Client: The target is the sporulation initiation phosphotransferase B C-terminal domain-containing protein from Aeribacillus, and the binder is a 65-residue minibinder.

Target sequence: MADQRERWSIVDALSHSRHDWMNKLQLIKGHLSLKKYDRVKEIIDEIVVDAKQESKLCNLNMPSFAELLLTYNWKGHLLILDYEVLGEAMDCSSLDEEMFHFTTDLFQILNQNIDKKQENHITVTLELFKTENNVRFFYDFNGILTDDKTLLTFLKQYQSDAITIQQIHFDTYEFTLMVSKS

Starting design: MSLSRDRRGRLLRRARRLYRQILRAAREGGEDSRIAARRLEARYRRVIRRLHAFEDQEVLRAARA

Co-folded model of the target and the binder:
Amino acid sequence: MADQRERWSIVDALSHSRHDWMNKLQLIKGHLSLKKYDRVKEIIDEIVVDAKQESKLCNLNMPSFAELLLTYNWKGHLLILDYEVLGEAMDCSSLDEEMFHFTTDLFQILNQNIDKKQENHITVTLELFKTENNVRFFYDFNGILTDDKTLLTFLKQYQSDAITIQQIHFDTYEFTLMVSKS
Amino acid sequence: MSLSRDRRGRLLRRARRLYRQILRAAREGGEDSRIAARRLEARYRRVIRRLHAFEDQEVLRAARA
């Protein structure tokens, strides 16, 4: 079967990226024409923060995982992705393939088991501990699951020498888990 | 009530819950509590940005009128 991560043309990616920054510019123009100057400053600051977060993600030596996160929202999924990278950049190359496969499978299961009438979000927070040479991936789902059996079975049966899944927690409208380097 | 208003209401309740959790983590101290507080603050910022999106959509509609 074809590897999904290798099917993007540069032209397609640049087109999506252009659409994204054009939307940000239109938002700034909208607030300017209504003289909401404080909000314009906030939007610009958010854009700068987002650019820095993207750079941090791309500097972890995790090309497959980074591509998955950077392009996920362009693919029309029901699940909406956000990510954050906390801590100093470090080399995470040993985790790239495993985190790509785990996250791809997790997101596919979530997309198949969420309420289509609601907005469903997943936030992936990368926690970098450069001094300890350690990294953790915190997943925070917010939305409505139509059925949690497939998700629980997947998580309980997942076997890996590279990562450990822990701290699985379900609450009303929220599901979280932590993925640590083994 | 519209789906948009329902989503905004849920985000507001989530923001209040996260804020209480941040305050509790700050009172407890220690390194484990500091790490948890960093995570909670990041999540809180994301919720606030989503709440701003509702205002941003209203501005875009008004600017087009």
């Amino acid at each position: 079967m074809a590897d999904q991560r290798e099917r993007w043309s540069i032209v397609d990616a640049l087109s999506h990226s252009r659409h994204d920054w054009m939307n940000k510019l239109q938002l700034i123009k909208g607030h300017l024409s209504l003289k909401k100057y404080d909000r314009v400053k906030e939007i610009i600051d958010e854009i700068v923060v987002d650019a820095k977060q993207e750079s941090k993600l791309c500097n972890l030596n995790m090309p497959s995982f980074a591509e998955l996160l950077l392009t996920y929202n362009w693919k029309g999924h029901l699940l909406i992705l956000d990510y954050e990278v906390l801590g100093e950049a470090m080399d995470c190359s040993s985790l790239d393939e495993e985190m790509f496969h785990f996250t791809t499978d997790l997101f596919q299961i979530l997309n198949q088991n969420i309420d289509k009438k609601q907005e469903n979000h997943i936030t992936v927070t990368l926690e970098l501990f450069k001094t300890e040479n350690n990294v953790r991936f915190f997943y925070d789902f917010n939305g409505i699951l139509t059925d949690d059996k497939t998700l629980l079975t997947f998580l309980k049966q997942y076997q890996s020498d590279a990562i450990t899944i822990q701290q699985i927690h379900f609450d009303t409208y929220e599901f979280t888990l932590m993925v640590s380097k083994s | 009530m519209s789906l948009s208003r329902d989503r905004r209401g849920r985000l507001l309740r989530r923001a209040r819950r996260l804020y209480r959790q941040i305050l509790r983590a700050a009172r407890e101290g220690g390194e484990d509590s500091r790490i948890a507080a960093r995570r909670l603050e990041a999540r809180y910022r994301r919720v606030i940005r989503r709440l701003h999106a509702f205002e941003d959509q209203e501005v875009l509609r008004a600017a087009r009128a």

How does this design sit?

Consultant: All structures and binding outcomes here are computed, not measured. The binder's first helix brings Arg14 and Arg17 to target Glu174. Its second helix lays arginines across the target's largely acidic sheet, reaching Asp82, Glu84, Glu127 and Asp140. Farther along, binder Asp56, Val59 and Leu60 meet a target helix around Leu27, Gly30, His31 and Leu34. This design is the current lead.

Client: Can a candidate with p.Arg39Asp out-bind it?

Consultant: No, it is predicted to fall far short. Binder Arg39 pairs with target Glu127 and rests on Phe138, though near the like-charged Arg136. With aspartate, no reliable pose emerges. Repulsion from target Glu127 is a plausible cause, and the edit is dropped.

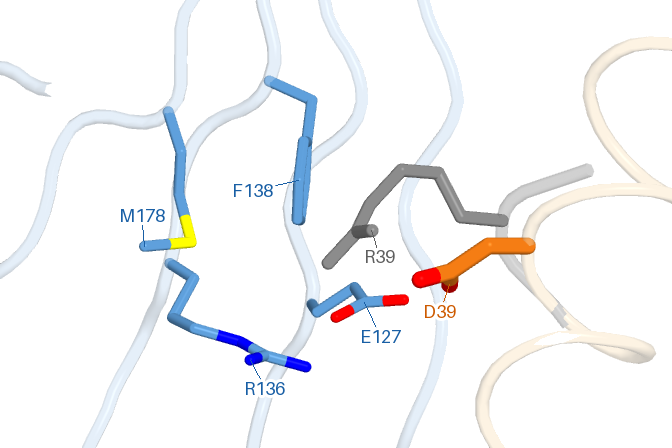
The p.Arg39Asp edit, with the old side chain gray, the new one orange, and target Glu127, Arg136 and Phe138 blue. Only one of the repeated predictions is pictured each time, with dashes for its possible hydrogen bonds; the text goes by what most predictions agree on, which may be fewer bonds.

Client: How do p.Arg14Asn and p.Arg39Tyr together alter recognition of the target?

Consultant: Predicted recognition is essentially unchanged. Binder Asn14 loses arginine's salt bridges to target Asp140 and Glu174. Binder Tyr39 gives up the bridge to target Glu127, but lies against Thr125 and Phe138 and hydrogen-bonds to Asp140. A loss may be cancelling a gain, or both edits may be neutral. Neither is kept.

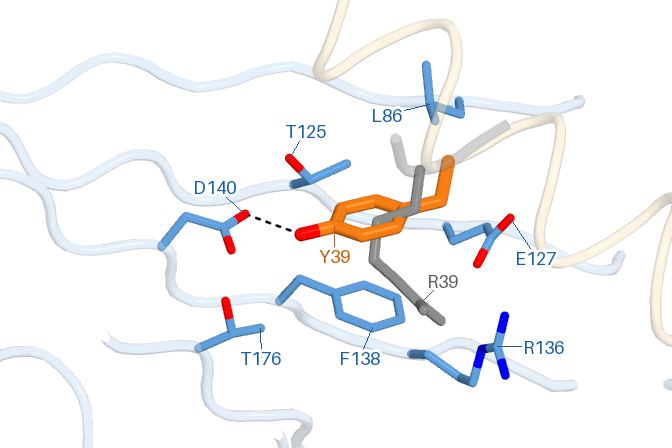
The p.Arg39Tyr edit among target Thr125, Glu127, Phe138 and Asp140.

Client: What about p.Ala42Leu with p.Asp56Gln? Worth it?

Consultant: Probably not; binding is predicted to fall. Binder Leu42 reaches target Glu84 and Leu86, which alanine only grazes. Binder Gln56 still touches target Leu27 but loses aspartate's hydrogen bond to His31 and salt bridge to the target's own Arg39. Binder Glu55 takes over both, perhaps less effectively, though either edit could be responsible. Both are dropped.

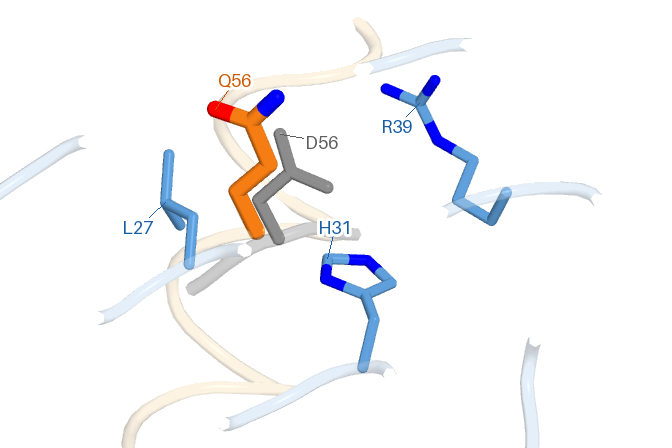
The p.Asp56Gln edit beside target Leu27, His31 and Arg39.

Client: Do p.Arg10Ala and p.Arg46Phe weaken or strengthen binding?

Consultant: Neither; modelled binding is steady. Binder Ala10 largely lets go of target Gln118 and Tyr173. Binder Phe46 exchanges arginine's polar bonds to target Tyr83 and Glu84 for contact with Ile80, Asp82 and His121. The pose shifts: binder Arg14 and Arg17 lose their salt bridges, while Arg50 gains one to target Glu119. The current lead stays.

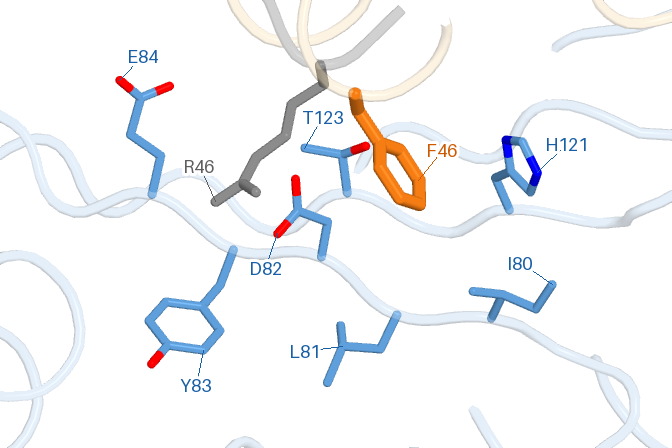
The p.Arg46Phe edit near target Ile80, Asp82, Glu84 and His121.

Client: Can the p.Arg38Glu candidate out-bind the current lead?

Consultant: No, the prediction is a tie, so it is set aside. Binder Arg38 only brushes target Leu86, Gly87 and Phe129, and glutamate settles against Leu86. This position seems peripheral enough to tolerate a charge reversal.

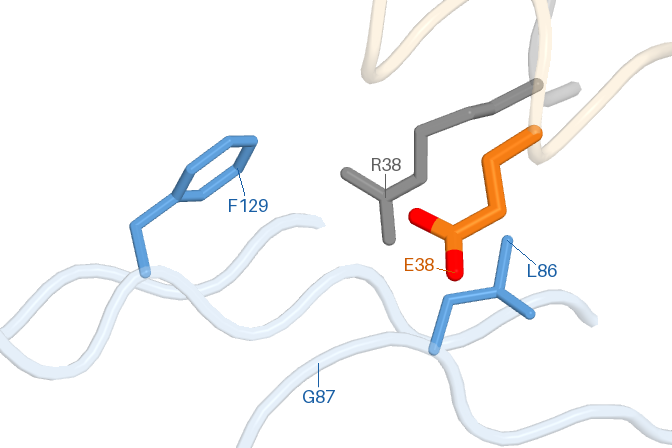
The p.Arg38Glu edit with target Leu86, Gly87 and Phe129.

Client: How does recognition change with p.Arg49His and p.Arg50Val?

Consultant: It is predicted to worsen sharply. Binder Arg49 bridges to target Asp50, while binder Arg50 bridges to target Asp82, leans on His121 and hydrogen-bonds to Thr123. The candidate has no dependable pose. The shorter replacements probably lack the necessary reach and charge, but their effects cannot be separated. Both arginines stay.

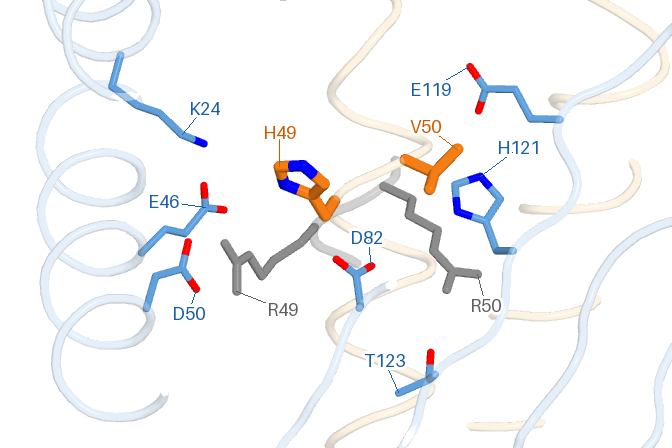
The p.Arg49His and p.Arg50Val edits near target Asp50, Asp82, His121 and Thr123.

Client: Is p.Ala42Arg worth making?

Consultant: Not for binding; no change is expected. Unlike the small alanine, binder Arg42 lies along target Leu86 and forms a salt bridge with Glu84. However, binder Arg45 loses its bridge to that same glutamate, so one arginine may simply be replacing another. The edit is not kept.

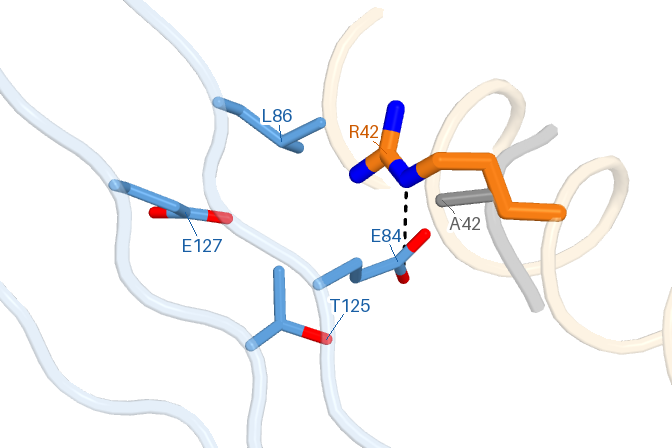
The p.Ala42Arg edit beside target Glu84 and Leu86.

Client: Does combining p.Arg7His and p.Val59His weaken or strengthen binding?

Consultant: It strengthens predicted binding, and this candidate becomes the current lead. Binder His7 keeps arginine's contact with target Glu119, on a loop, and adds a hydrogen bond. Binder His59 meets target Lys36, whereas valine sits against Gly30, His31 and Leu34. Binder Leu60 also moves from target Leu27 onto Gly30 and His31. The gain could come from either end of the interface.

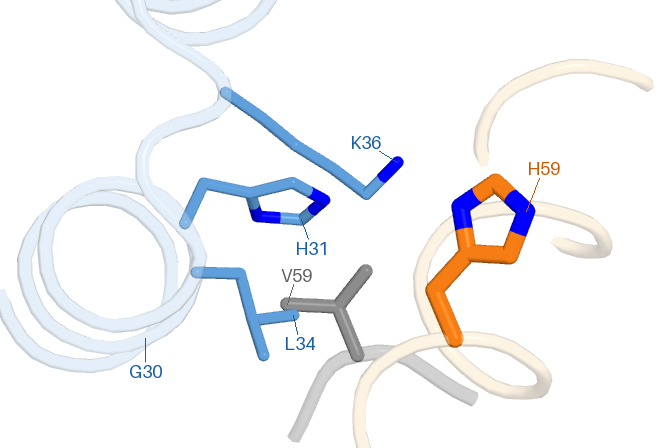
The p.Val59His edit with target Gly30, His31, Leu34 and Lys36.

Client: Can a candidate with p.His7Arg and p.Asp56Glu out-bind that one?

Consultant: No, it falls far short in the prediction and has no trustworthy pose. In the current lead, binder His7 bonds to target Glu119, and binder Asp56 fits against target Leu27, His31 and Arg39. Since the starting design accommodates Arg7, suspicion falls on glutamate, whose extra length may spoil the fit despite its matching charge. That remains an inference, and both edits are dropped.

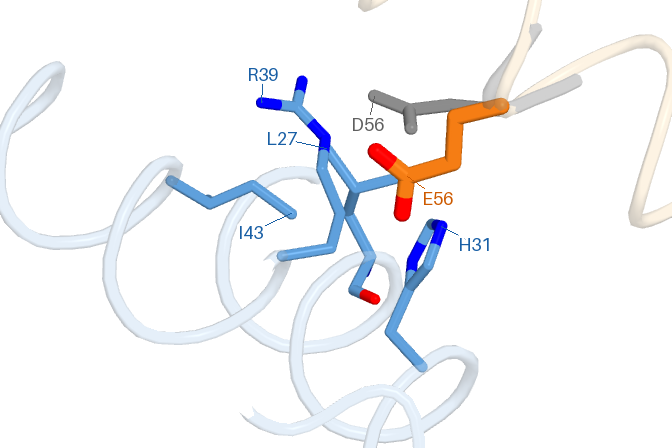
The p.Asp56Glu variant laid onto the earlier design's pose, near target Leu27, His31 and Arg39.

Client: What do p.Arg39Glu and p.Arg45Ser do to recognition?

Consultant: Modelled recognition becomes much worse. The binder's arginines pair with target Glu127 and Glu84, respectively, and the candidate adopts a different pose. Binder Glu39 turns to target Lys56, Leu86 and Gly87, while binder Ser45 finds no lasting partner. This again suggests that an acid is unwelcome opposite target Glu127, although the serine may contribute. Neither is kept.

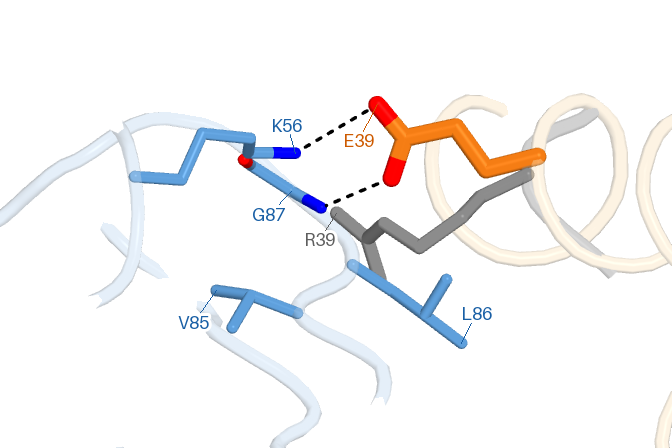
The p.Arg39Glu edit, with the old binder laid onto the new pose, beside target Lys56, Leu86 and Gly87.

Client: How about p.Leu60Met with p.Ala63Leu? Worth it?

Consultant: Probably, yes. A gain in binding is predicted, and both join the current lead. Binder Met60 covers target Leu27 and Gly30, where leucine covers Gly30 and His31. Binder Leu63 keeps alanine's contact with target Leu34 and extends to Gly30. Glycine has no side chain, so it leaves a hollow that these nonpolar groups plausibly fill. Binder His59 also gains a hydrogen bond to target His31. Neither edit can take sole credit.

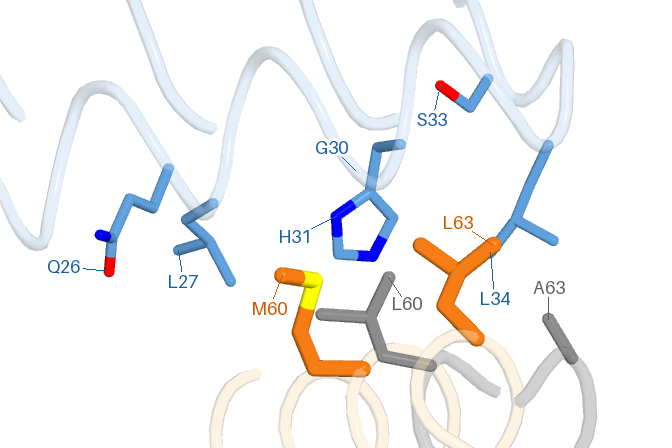
The p.Leu60Met and p.Ala63Leu edits along target Leu27, Gly30, His31 and Leu34.

Client: Is binding weaker or stronger with p.Arg38Ala and p.His59Asp?

Consultant: Neither; computed binding holds level. Binder position 38 makes only glancing contact either way. Binder Asp59 preserves histidine's contacts with target His31, Leu34 and Lys36, and adds a salt bridge to that lysine. Such bridges can yield little when water competes for the charges, which may apply here. The current lead stands.

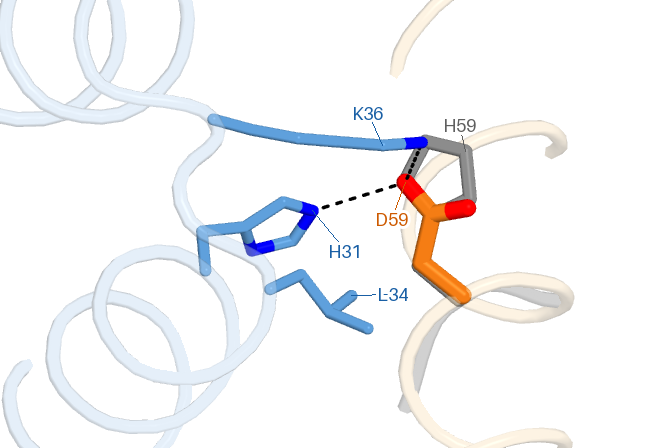
The p.His59Asp edit beside target His31, Leu34 and Lys36.

Client: Can p.Leu3Ile beat the current lead?

Consultant: No, they are predicted to tie. At binder position 3, both side chains rest against target Lys117. Their similar size and greasiness probably make them interchangeable there, and leucine stays.

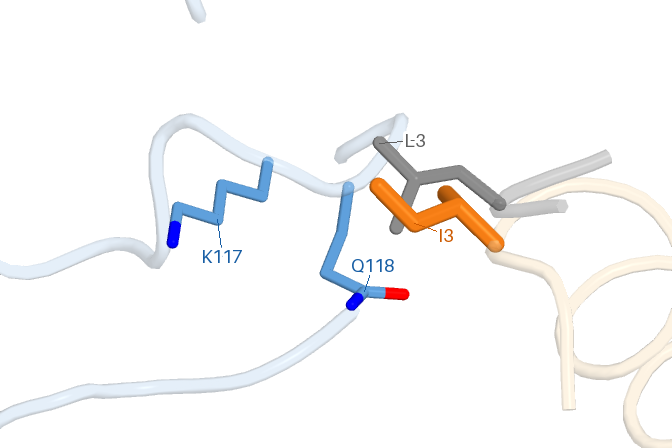
The p.Leu3Ile edit near target Lys117 and Gln118.

Client: How does p.Arg39Leu alter recognition?

Consultant: Predicted recognition improves greatly, making this candidate the current lead. Binder Leu39 gives up the salt bridge to target Glu127 and nestles against Thr125, Glu127 and Phe138. It also removes a positive charge beside target Arg136. With both charges and an aromatic ring in this patch, a neutral, nonpolar side chain can probably pack without being repelled. That fits the poor predictions for both acids and the tie for the tyrosine-containing pair.

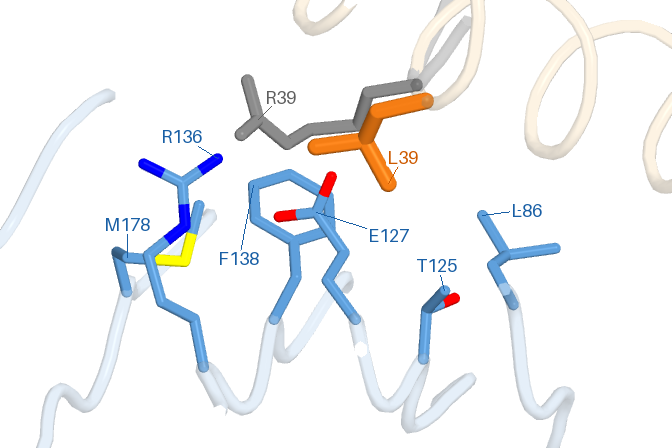
The p.Arg39Leu edit among target Thr125, Glu127, Arg136 and Phe138.

Client: Would p.Arg46Ala with p.His59Ile be worthwhile?

Consultant: Not for binding, which is expected to stay about the same. Binder Ala46 loses salt bridges to target Asp82 and Glu84 and touches Thr123 instead. Binder Ile59 keeps target Lys36 but leaves His31 and Leu34. Binder Arg45 picks up target Glu84, which may compensate, though the contacts do not fully explain the tie. Neither edit is kept.

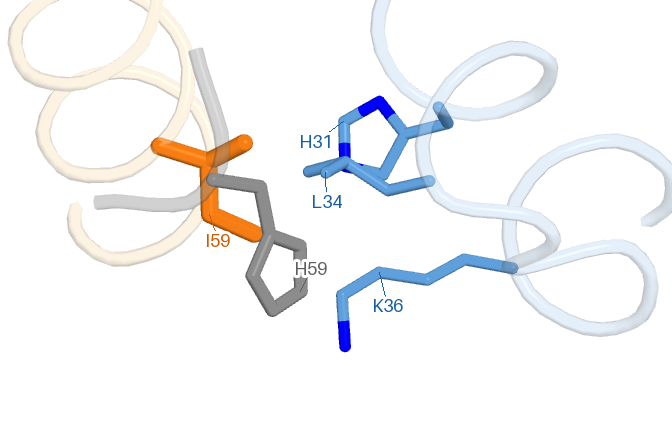
The p.His59Ile edit with target His31, Leu34 and Lys36.

Client: Does p.Ile35Arg weaken or strengthen binding?

Consultant: Neither; the prediction is steady. Binder Arg35 retains isoleucine's contact with target Phe129 and adds a salt bridge to Glu132, while binder His59 slips off target Leu34. The added charge pair brings no evident net benefit, so isoleucine stays.

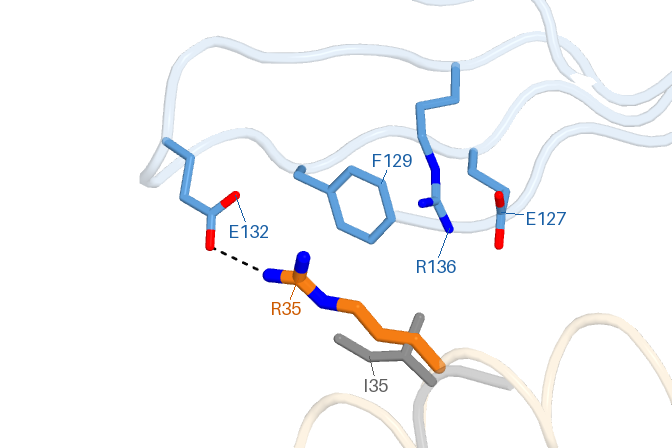
The p.Ile35Arg edit near target Phe129 and Glu132.

Client: Which design comes out best overall?

Consultant: The one carrying p.Arg7His, p.Arg39Leu, p.Val59His, p.Leu60Met and p.Ala63Leu. It is predicted to bind far better than the start, with a confidently modelled interface.

Final design: MSLSRDHRGRLLRRARRLYRQILRAAREGGEDSRIAARLLEARYRRVIRRLHAFEDQEHMRALRA

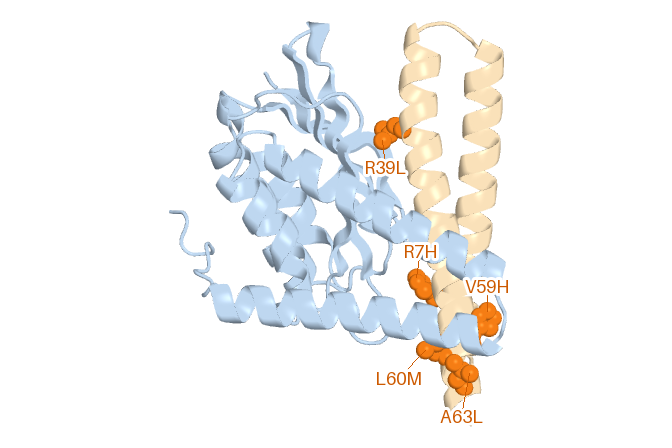
The whole final complex, with the target pale blue, the binder pale orange, and side chains that differ from the start as orange spheres.

Client: So what does this target want from a binder?

Consultant: Most clearly, the predictions favor a nonpolar side chain, leucine, at binder position 39, against target Thr125, Glu127 and Phe138. They also favor binder Met60 and Leu63, as a pair, around target Gly30, and the binder histidines at 7 and 59 together, although position 59 tolerates alternatives.

Among charged residues, they favor keeping binder Arg49 and Arg50 opposite target Asp50 and Asp82, and the short binder Asp56 beside target His31 and Arg39, though that evidence comes from paired edits. Binder Arg14, Arg17 and Arg43 supply further positive charge around target Glu174. Binder positions 3, 35, 38 and 46 appear permissive, and extra salt bridges from 35, 42 or 59 bring no predicted gain. The changes to avoid, by these predictions, are an acid at binder position 39, replacing Asp56 with glutamine or glutamate, and removing Arg49 and Arg50 together.